User: Which surface of the Parapedobacter nucleoside deaminase does this 75-residue minibinder cover?

Target: MTASPENHHIHLQRCIDLAKQALDEGNDPFGSLLLSAEGEVLFEDYNHTVNGNKMLHPELAIAQWAVENMTEEERATAVVYTSGEHCAMCSAAHAWVGLGKIVYATSAKQLGKWMSEFNAEPPPIRLLGIKDIAPAIETEGPFEEFAEEIRELHKNNMEPRNRENPDL

Starting binder: QPLPTAAQVEQRIEAVKQEQDRVRQRLLRVMASGLPDAPARARRLQQRFLRLQQQIARLFSQLHKARKRDRAAAQ

Predicted starting complex, target first:
């Protein structure tokens, strides 16, 4: 199913389901997928940070998979769907490997607002938007219809987990 | 002898995901056990979890190739 506006809800819902799986496994609730120009899901992943490697983001895994498996032209015409806007690390990786459009359900600005509402500890990096890092990346988002569902995932992650987990 | 179909690769992805979930559940039980060897057991289970994740990524590569073969055959 191609990356047209009428199909965004299907792909974004899959990203949210992956984010729920991440949360169920004790990770931060983020999920992403890679769509070909022909509308095939080529790769999908979710956040795997529970065991201490805070770099295990689905968007980074997508960029690494894409450079290993796709031609430059295939990457440039692919679309990445994600439950949350790429952070600075992932935005840079996306740009360096020449991936195409990003469609995100919720923005970094929304996440920052929710972290403040939940009294979460601030992250070690600024919550910049994708275009603050890589202005040439075409983006589409946020989509208000997903905001409350994703906010609840972050609430469940941050409010019960304001204390550090000592072990994995 | 024959190369796997896209459907067969998709089935393998689901099977590996199910095995990965079983490893995760064992990891959680080991972490909750409080036994003196729990940290070493947890580390081995986490390594297995990560190897299965890498296998899933390779299976997505195989799926991509299988789908390209199917498109070429249909032309």
């Amino acid at each position: 199913m191609t990356a047209s506006p009428e199909n965004h809800h299907i792909h974004l819902q899959r990203c949210i389901d992956l984010a729920k799986q991440a949360l169920d496994e004790g990770n931060d609730p983020f999920g992403s997928l890679l769509l070909s120009a022909e509308g095939e899901v080529l790769f999908e992943d979710y956040n795997h940070t529970v065991n201490g490697n805070k770099m295990l983001h689905p968007e980074l895994a997508i960029a690494q998979w894409a450079v290993e498996n796709m031609t430059e032209e295939e990457r440039a015409t692919a679309v990445v769907y994600t439950s949350g806007e790429h952070c600075a690390m992932c935005s840079a990786a996306h740009a360096w490997v020449g991936l195409g459009k990003i469609v995100y359900a919720t923005s970094a600005k929304q996440l920052g607002k929710w972290m403040s509402e939940f009294n979460a500890e601030p992250p070690p990096i600024r919550l910049l938007g994708i275009k603050d890092i890589a202005p040439a990346i075409e983006t589409e988002g946020p989509f208000e219809e997903f905001a409350e569902e994703i906010r609840e995932l972050h609430k469940n992650n941050m409010e019960p987990r304001n204390r550090e987990n000592p072990d994995l | 002898q024959p190369l796997p179909t896209a459907a067969q690769v998709e089935q393998r992805i689901e099977a590996v995901k199910q095995e990965q979930d079983r490893v995760r559940q064992r990891l959680l039980r080991v972490m909750a056990s409080g036994l003196p060897d729990a940290p070493a057991r947890a580390r081995r289970l986490q390594q297995r979890f990560l190897r299965l994740q890498q296998q899933i990524a390779r299976l997505f590569s195989q799926l991509h190739k299988a789908r390209k073969r199917d498109r070429a055959a249909a032309q």

Reply: The binder's two helices cover the target's strand from Glu40 to Tyr46, the following loop and the flanking helices. Target Leu42, Phe43 and Trp65 form a hydrophobic patch amid acidic and polar residues. All structures and binding effects here are computed estimates, untested by experiment.

User: In brief, what is the expected effect of binder substitutions p.Asp21Glu and p.Ala57Ser?

Reply: They are expected to diminish binding. Binder Glu21, like the aspartate, leaves a negative charge near target Glu25. Ala57 rests against target Phe43 and makes a backbone hydrogen bond to Trp65, whereas serine only grazes both. That looser fit may outweigh contacts gained elsewhere, though neither substitution is isolated. The starting design remains the parent, the best so far.

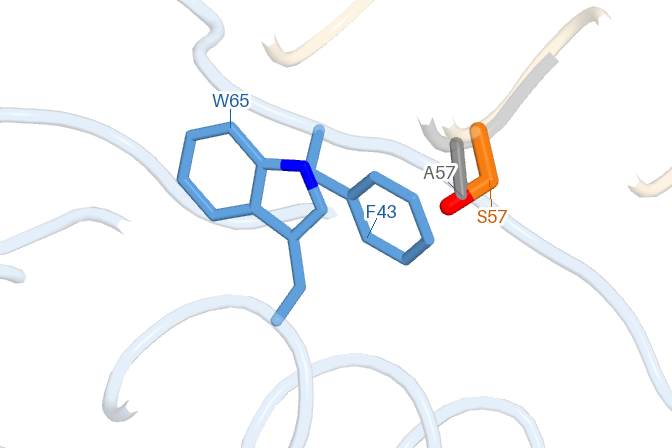
Binder p.Ala57Ser beside target Phe43 and Trp65, with the old side chain gray, the new one orange and target residues blue. Throughout, dashed lines are the polar contacts of just the one model drawn; only those that persist from model to model count as bonds in the text.

User: Do p.Lys17Gln and p.Gln46Thr reduce binding?

Reply: Yes, the prediction is a large reduction, with no reliable placement of the binder. In the parent, Lys17 forms a salt bridge with target Glu44 and Gln46 hydrogen-bonds to target Asn51. Glutamine lacks the charge and threonine the reach, so either could contribute.

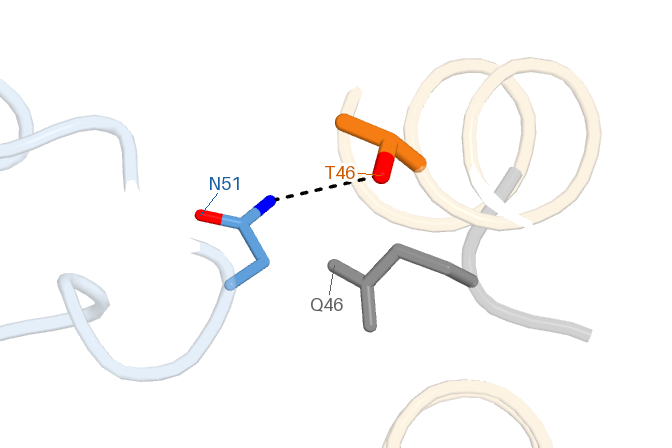
Binder p.Gln46Thr near target Asn51.

User: How does the p.His64Ile variant fare against the parent?

Reply: It fares far worse in the model, which finds no convincing complex. Binder His64 lies against target Leu42 and Trp65. Isoleucine is hydrophobic, but its branched shape is probably a poor replacement for a flat, polar ring.

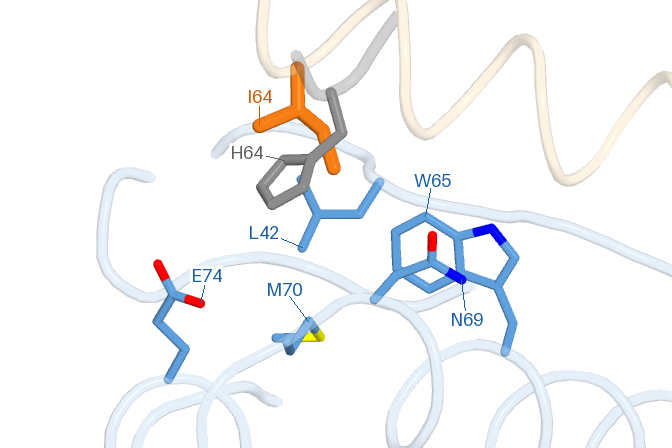
Binder p.His64Ile with target Leu42, Trp65 and Asn69.

User: Determine whether binding rises after p.Arg24Leu and p.Phe60Arg.

Reply: No, predicted binding falls sharply, and the binder's position becomes uncertain. Leucine cannot keep Arg24's salt bridge with target Glu25. Arginine brings a charge to where Phe60 nestles against target Phe43, Glu44 and Trp65. Both are plausible causes.

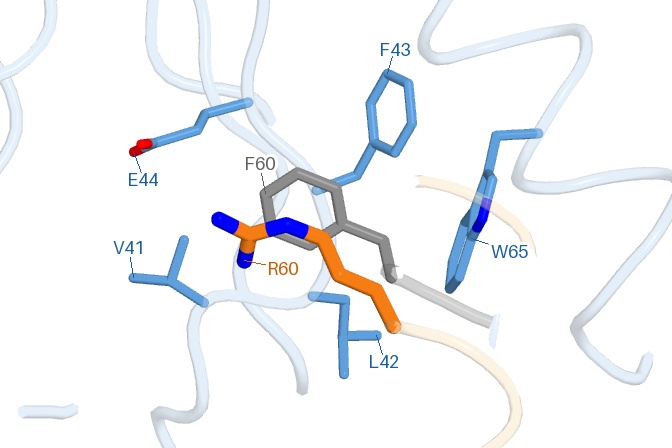
Binder p.Phe60Arg with target Phe43, Glu44 and Trp65.

User: Do p.Gln53Leu and p.Ala57Lys weaken or strengthen binding?

Reply: They strengthen it in the prediction, and this variant becomes the parent. Binder Leu53 still touches target His48 but loses glutamine's hydrogen bond. Lys57 keeps alanine's contacts with target Phe43 and Trp65. Its charge may suit the acidic surroundings, but these contacts do not explain the gain.

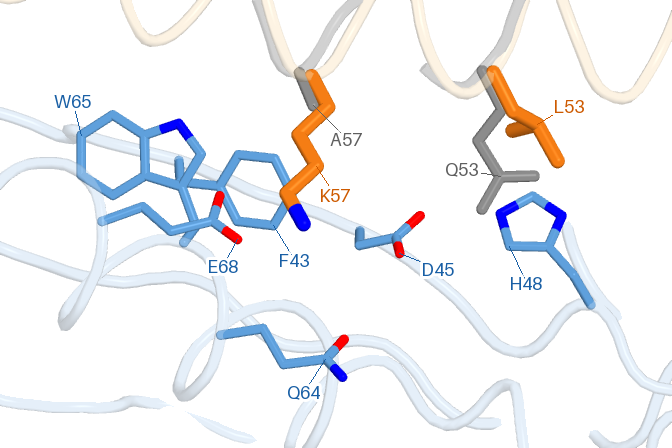
Binder p.Gln53Leu and p.Ala57Lys with target Phe43, Asp45, His48 and Trp65.

User: What effect is expected from p.Arg24Tyr with p.Arg71Glu?

Reply: Binding is expected to diminish greatly, leaving no trustworthy docking. Tyrosine removes a positive charge beside target Glu25, while Glu71 replaces a salt bridge to target Glu40 with likely repulsion. Their separate effects are unknown.

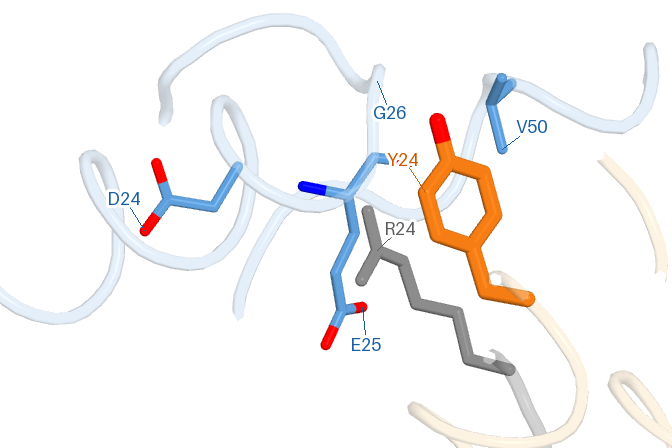
Binder p.Arg24Tyr near target Asp24 and Glu25.

User: Do p.Lys17Arg and p.Phe60Leu reduce binding?

Reply: No, modelled binding holds, and the parent stays. Binder Arg17 loses the salt bridge to target Glu44. Leu60 no longer touches that glutamate but still meets target Phe43 and Trp65, suggesting that a smaller hydrophobic group can serve. Elsewhere, some hydrogen bonds disappear while binder Arg24 gains a salt bridge to target Asp24.

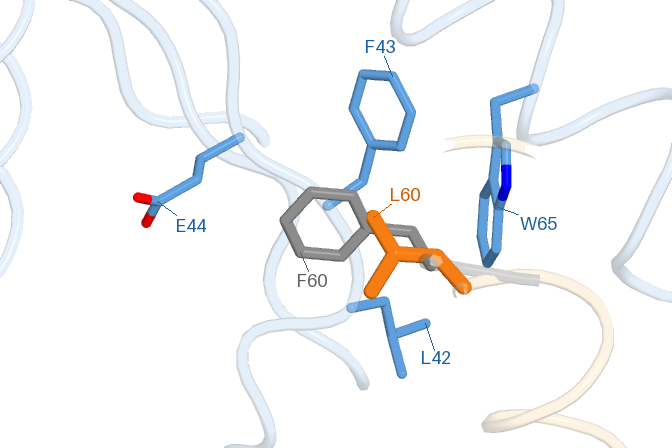
Binder p.Phe60Leu with target Phe43, Glu44 and Trp65.

User: How does a variant with p.Gln46Asp and p.Lys57Gln compare?

Reply: It is predicted to fare worse. Binder Asp46 hydrogen-bonds to target Asn51, which the parent's glutamine only brushes, and Gln57 keeps lysine's contacts with target Phe43 and Trp65. The contacts give no reason for the decline, though making the binder more negative may be unfavorable against this acidic surface.

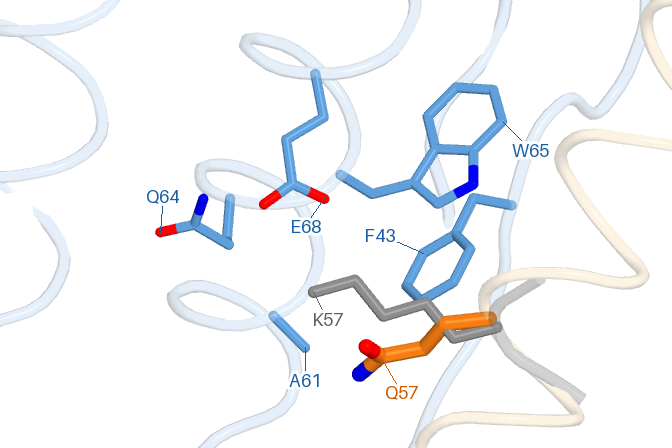
Binder p.Lys57Gln with target Phe43, Trp65 and Glu68.

User: Determine whether binding rises after p.Phe49Leu.

Reply: Yes, computed binding rises, making this the new parent. Binder Phe49 only skims target Glu25 and His48, whereas leucine settles against Glu25. Binder Arg24 also gains contact with target Asp24 and a hydrogen bond to Gln21, although Lys57 loses its backbone bond to target Trp65. The smaller side chain may let the binder seat more closely.

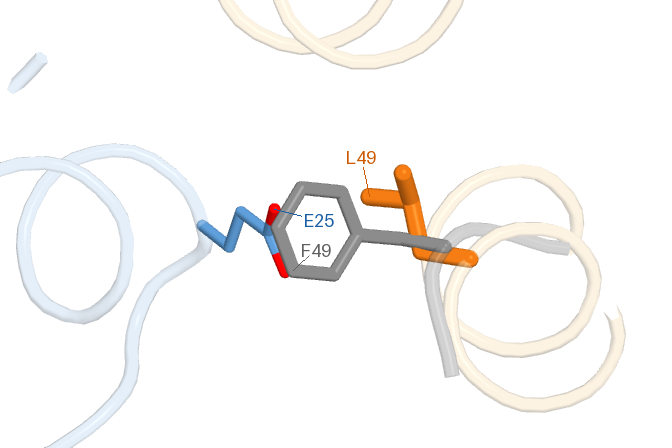
Binder p.Phe49Leu beside target Glu25, with the old binder overlaid on the new pose.

User: Do p.Lys17Arg and p.Leu53Gln weaken or strengthen binding?

Reply: They are predicted to strengthen it, and both carry forward. Binder Arg17 keeps the salt bridge with target Glu44. The restored Gln53 still touches target His48 and adds a hydrogen bond to Asp45, which loses its salt bridge to binder Lys57. Binder Gln20 now bonds to target Tyr46, and Leu50 meets target His48 and Leu56. These additions may explain the gain, but neither substitution can take sole credit.

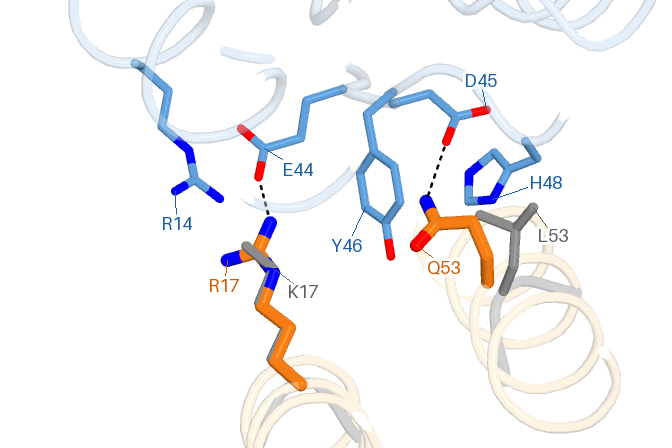
Binder p.Lys17Arg and p.Leu53Gln with target Glu44, Asp45, Tyr46 and His48.

User: Briefly, what should p.Arg17Lys with p.Leu28Phe do?

Reply: They are expected to have little effect, so the parent is kept. Binder Lys17 bridges to target Glu44 as arginine does, suggesting either positive side chain serves. Phe28 loses leucine's contact with target Asp24, apparently at little cost.

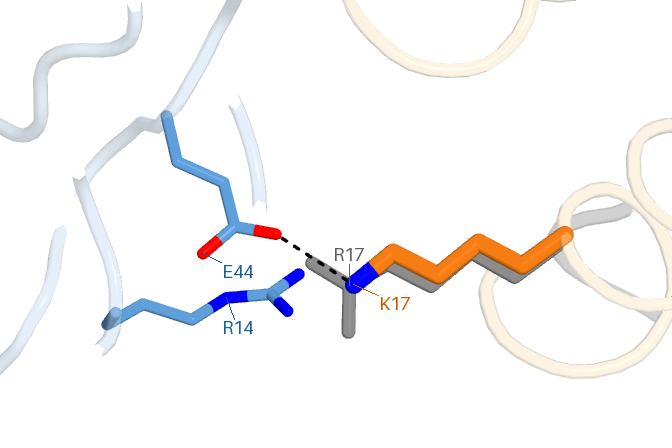
Binder p.Arg17Lys near target Arg14 and Glu44.

User: Does p.Phe60Asp reduce binding?

Reply: Yes, it reduces predicted binding drastically, and no dependable arrangement emerges. Binder Phe60 covers target Leu42, Phe43, Glu44 and Trp65. Aspartate probably leaves that hydrophobic patch unfilled while placing a negative charge near Glu44.

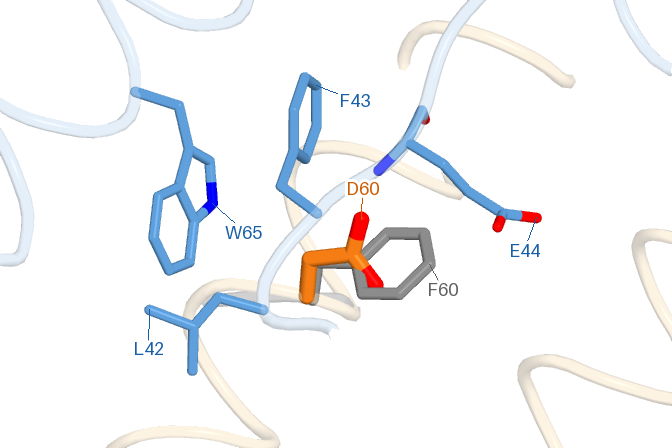
Binder p.Phe60Asp overlaid on the parent's pose, with target Leu42, Phe43, Glu44 and Trp65.

User: How does the p.Lys57Ser variant fare?

Reply: It fares about equally in the model and does not replace the parent. Binder Ser57 keeps the contact with target Phe43 but loses that with Trp65. In this parent, lysine's length and charge seem dispensable.

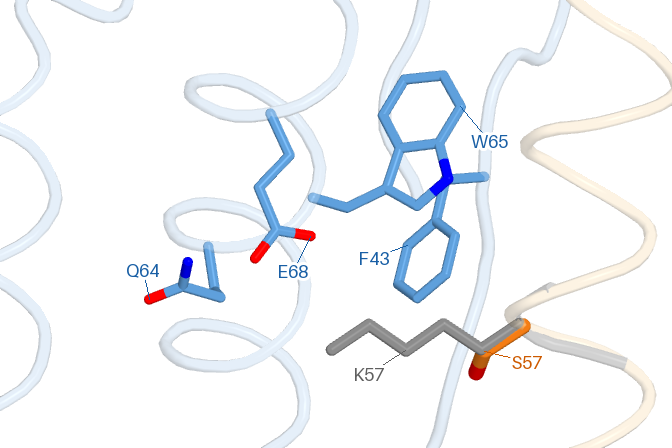
Binder p.Lys57Ser with target Phe43 and Trp65.

User: Determine whether binding rises after p.Lys57Arg and p.Phe60Trp.

Reply: No, predicted binding stays flat, leaving the parent in place. Both binder residues lose touch with target Trp65. Arg57 still meets target Phe43, while Trp60 extends along the target strand from Val41 to Glu44. The larger ring may simply trade one contact for another.

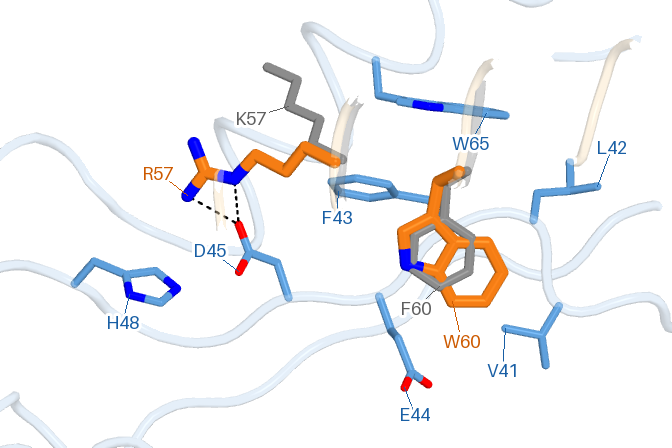
Binder p.Lys57Arg and p.Phe60Trp with target Val41, Phe43, Glu44 and Trp65.

User: Do p.Leu28Thr and p.His64Asp weaken or strengthen binding?

Reply: They weaken it, according to the model. Binder Thr28 loses contact with target Asp24. Asp64 still touches target Trp65 but gives up histidine's contact and hydrogen bond with target Asn69, and binder Lys68 loses its salt bridge to target Glu74. Position 64 is the likelier cause, since the Phe28 variant tolerates losing the Asp24 contact.

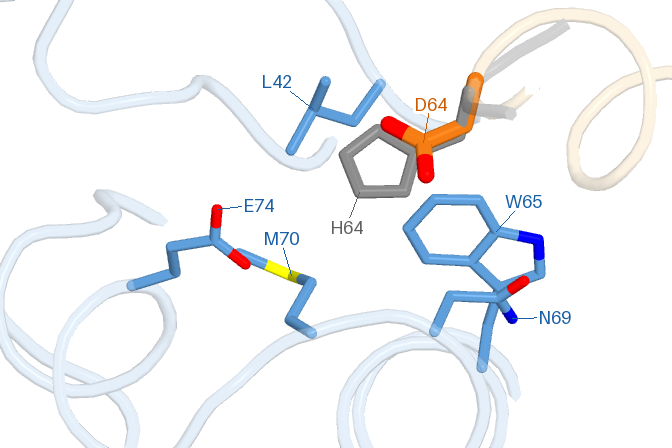
Binder p.His64Asp with target Trp65, Asn69 and Glu74.

User: Which design is best overall?

Reply: The best carries p.Lys17Arg, p.Phe49Leu and p.Ala57Lys, with Gln53 restored. It is predicted to bind far better than the starting design, through a confidently modelled interface.

Final binder: QPLPTAAQVEQRIEAVRQEQDRVRQRLLRVMASGLPDAPARARRLQQRLLRLQQQIKRLFSQLHKARKRDRAAAQ

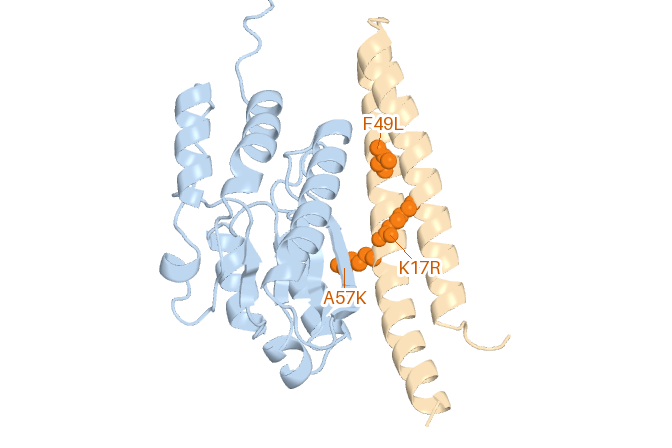
The final complex, with the target pale blue, the binder pale orange and side chains that differ from the start as orange spheres.

User: What does this target want from a binder?

Reply: The predictions favor a hydrophobic side chain at binder position 60 over target Leu42 and Phe43, with leucine and tryptophan tolerated alongside other substitutions. They favor histidine at 64, beside target Trp65 and Asn69, and leucine over phenylalanine at 49, against target Glu25. Gln53 offers a hydrogen bond to target Asp45, while position 57 is comparatively permissive.

Around this core, the favored design places positive side chains at 17, 24, 68 and 71, facing target Glu44, Glu25, Glu74 and Glu40 respectively, although none is varied alone. The predictions argue against stripping those charges, and against aspartate at 60, isoleucine at 64 and probably any charged residue at 60 or acidic one at 64.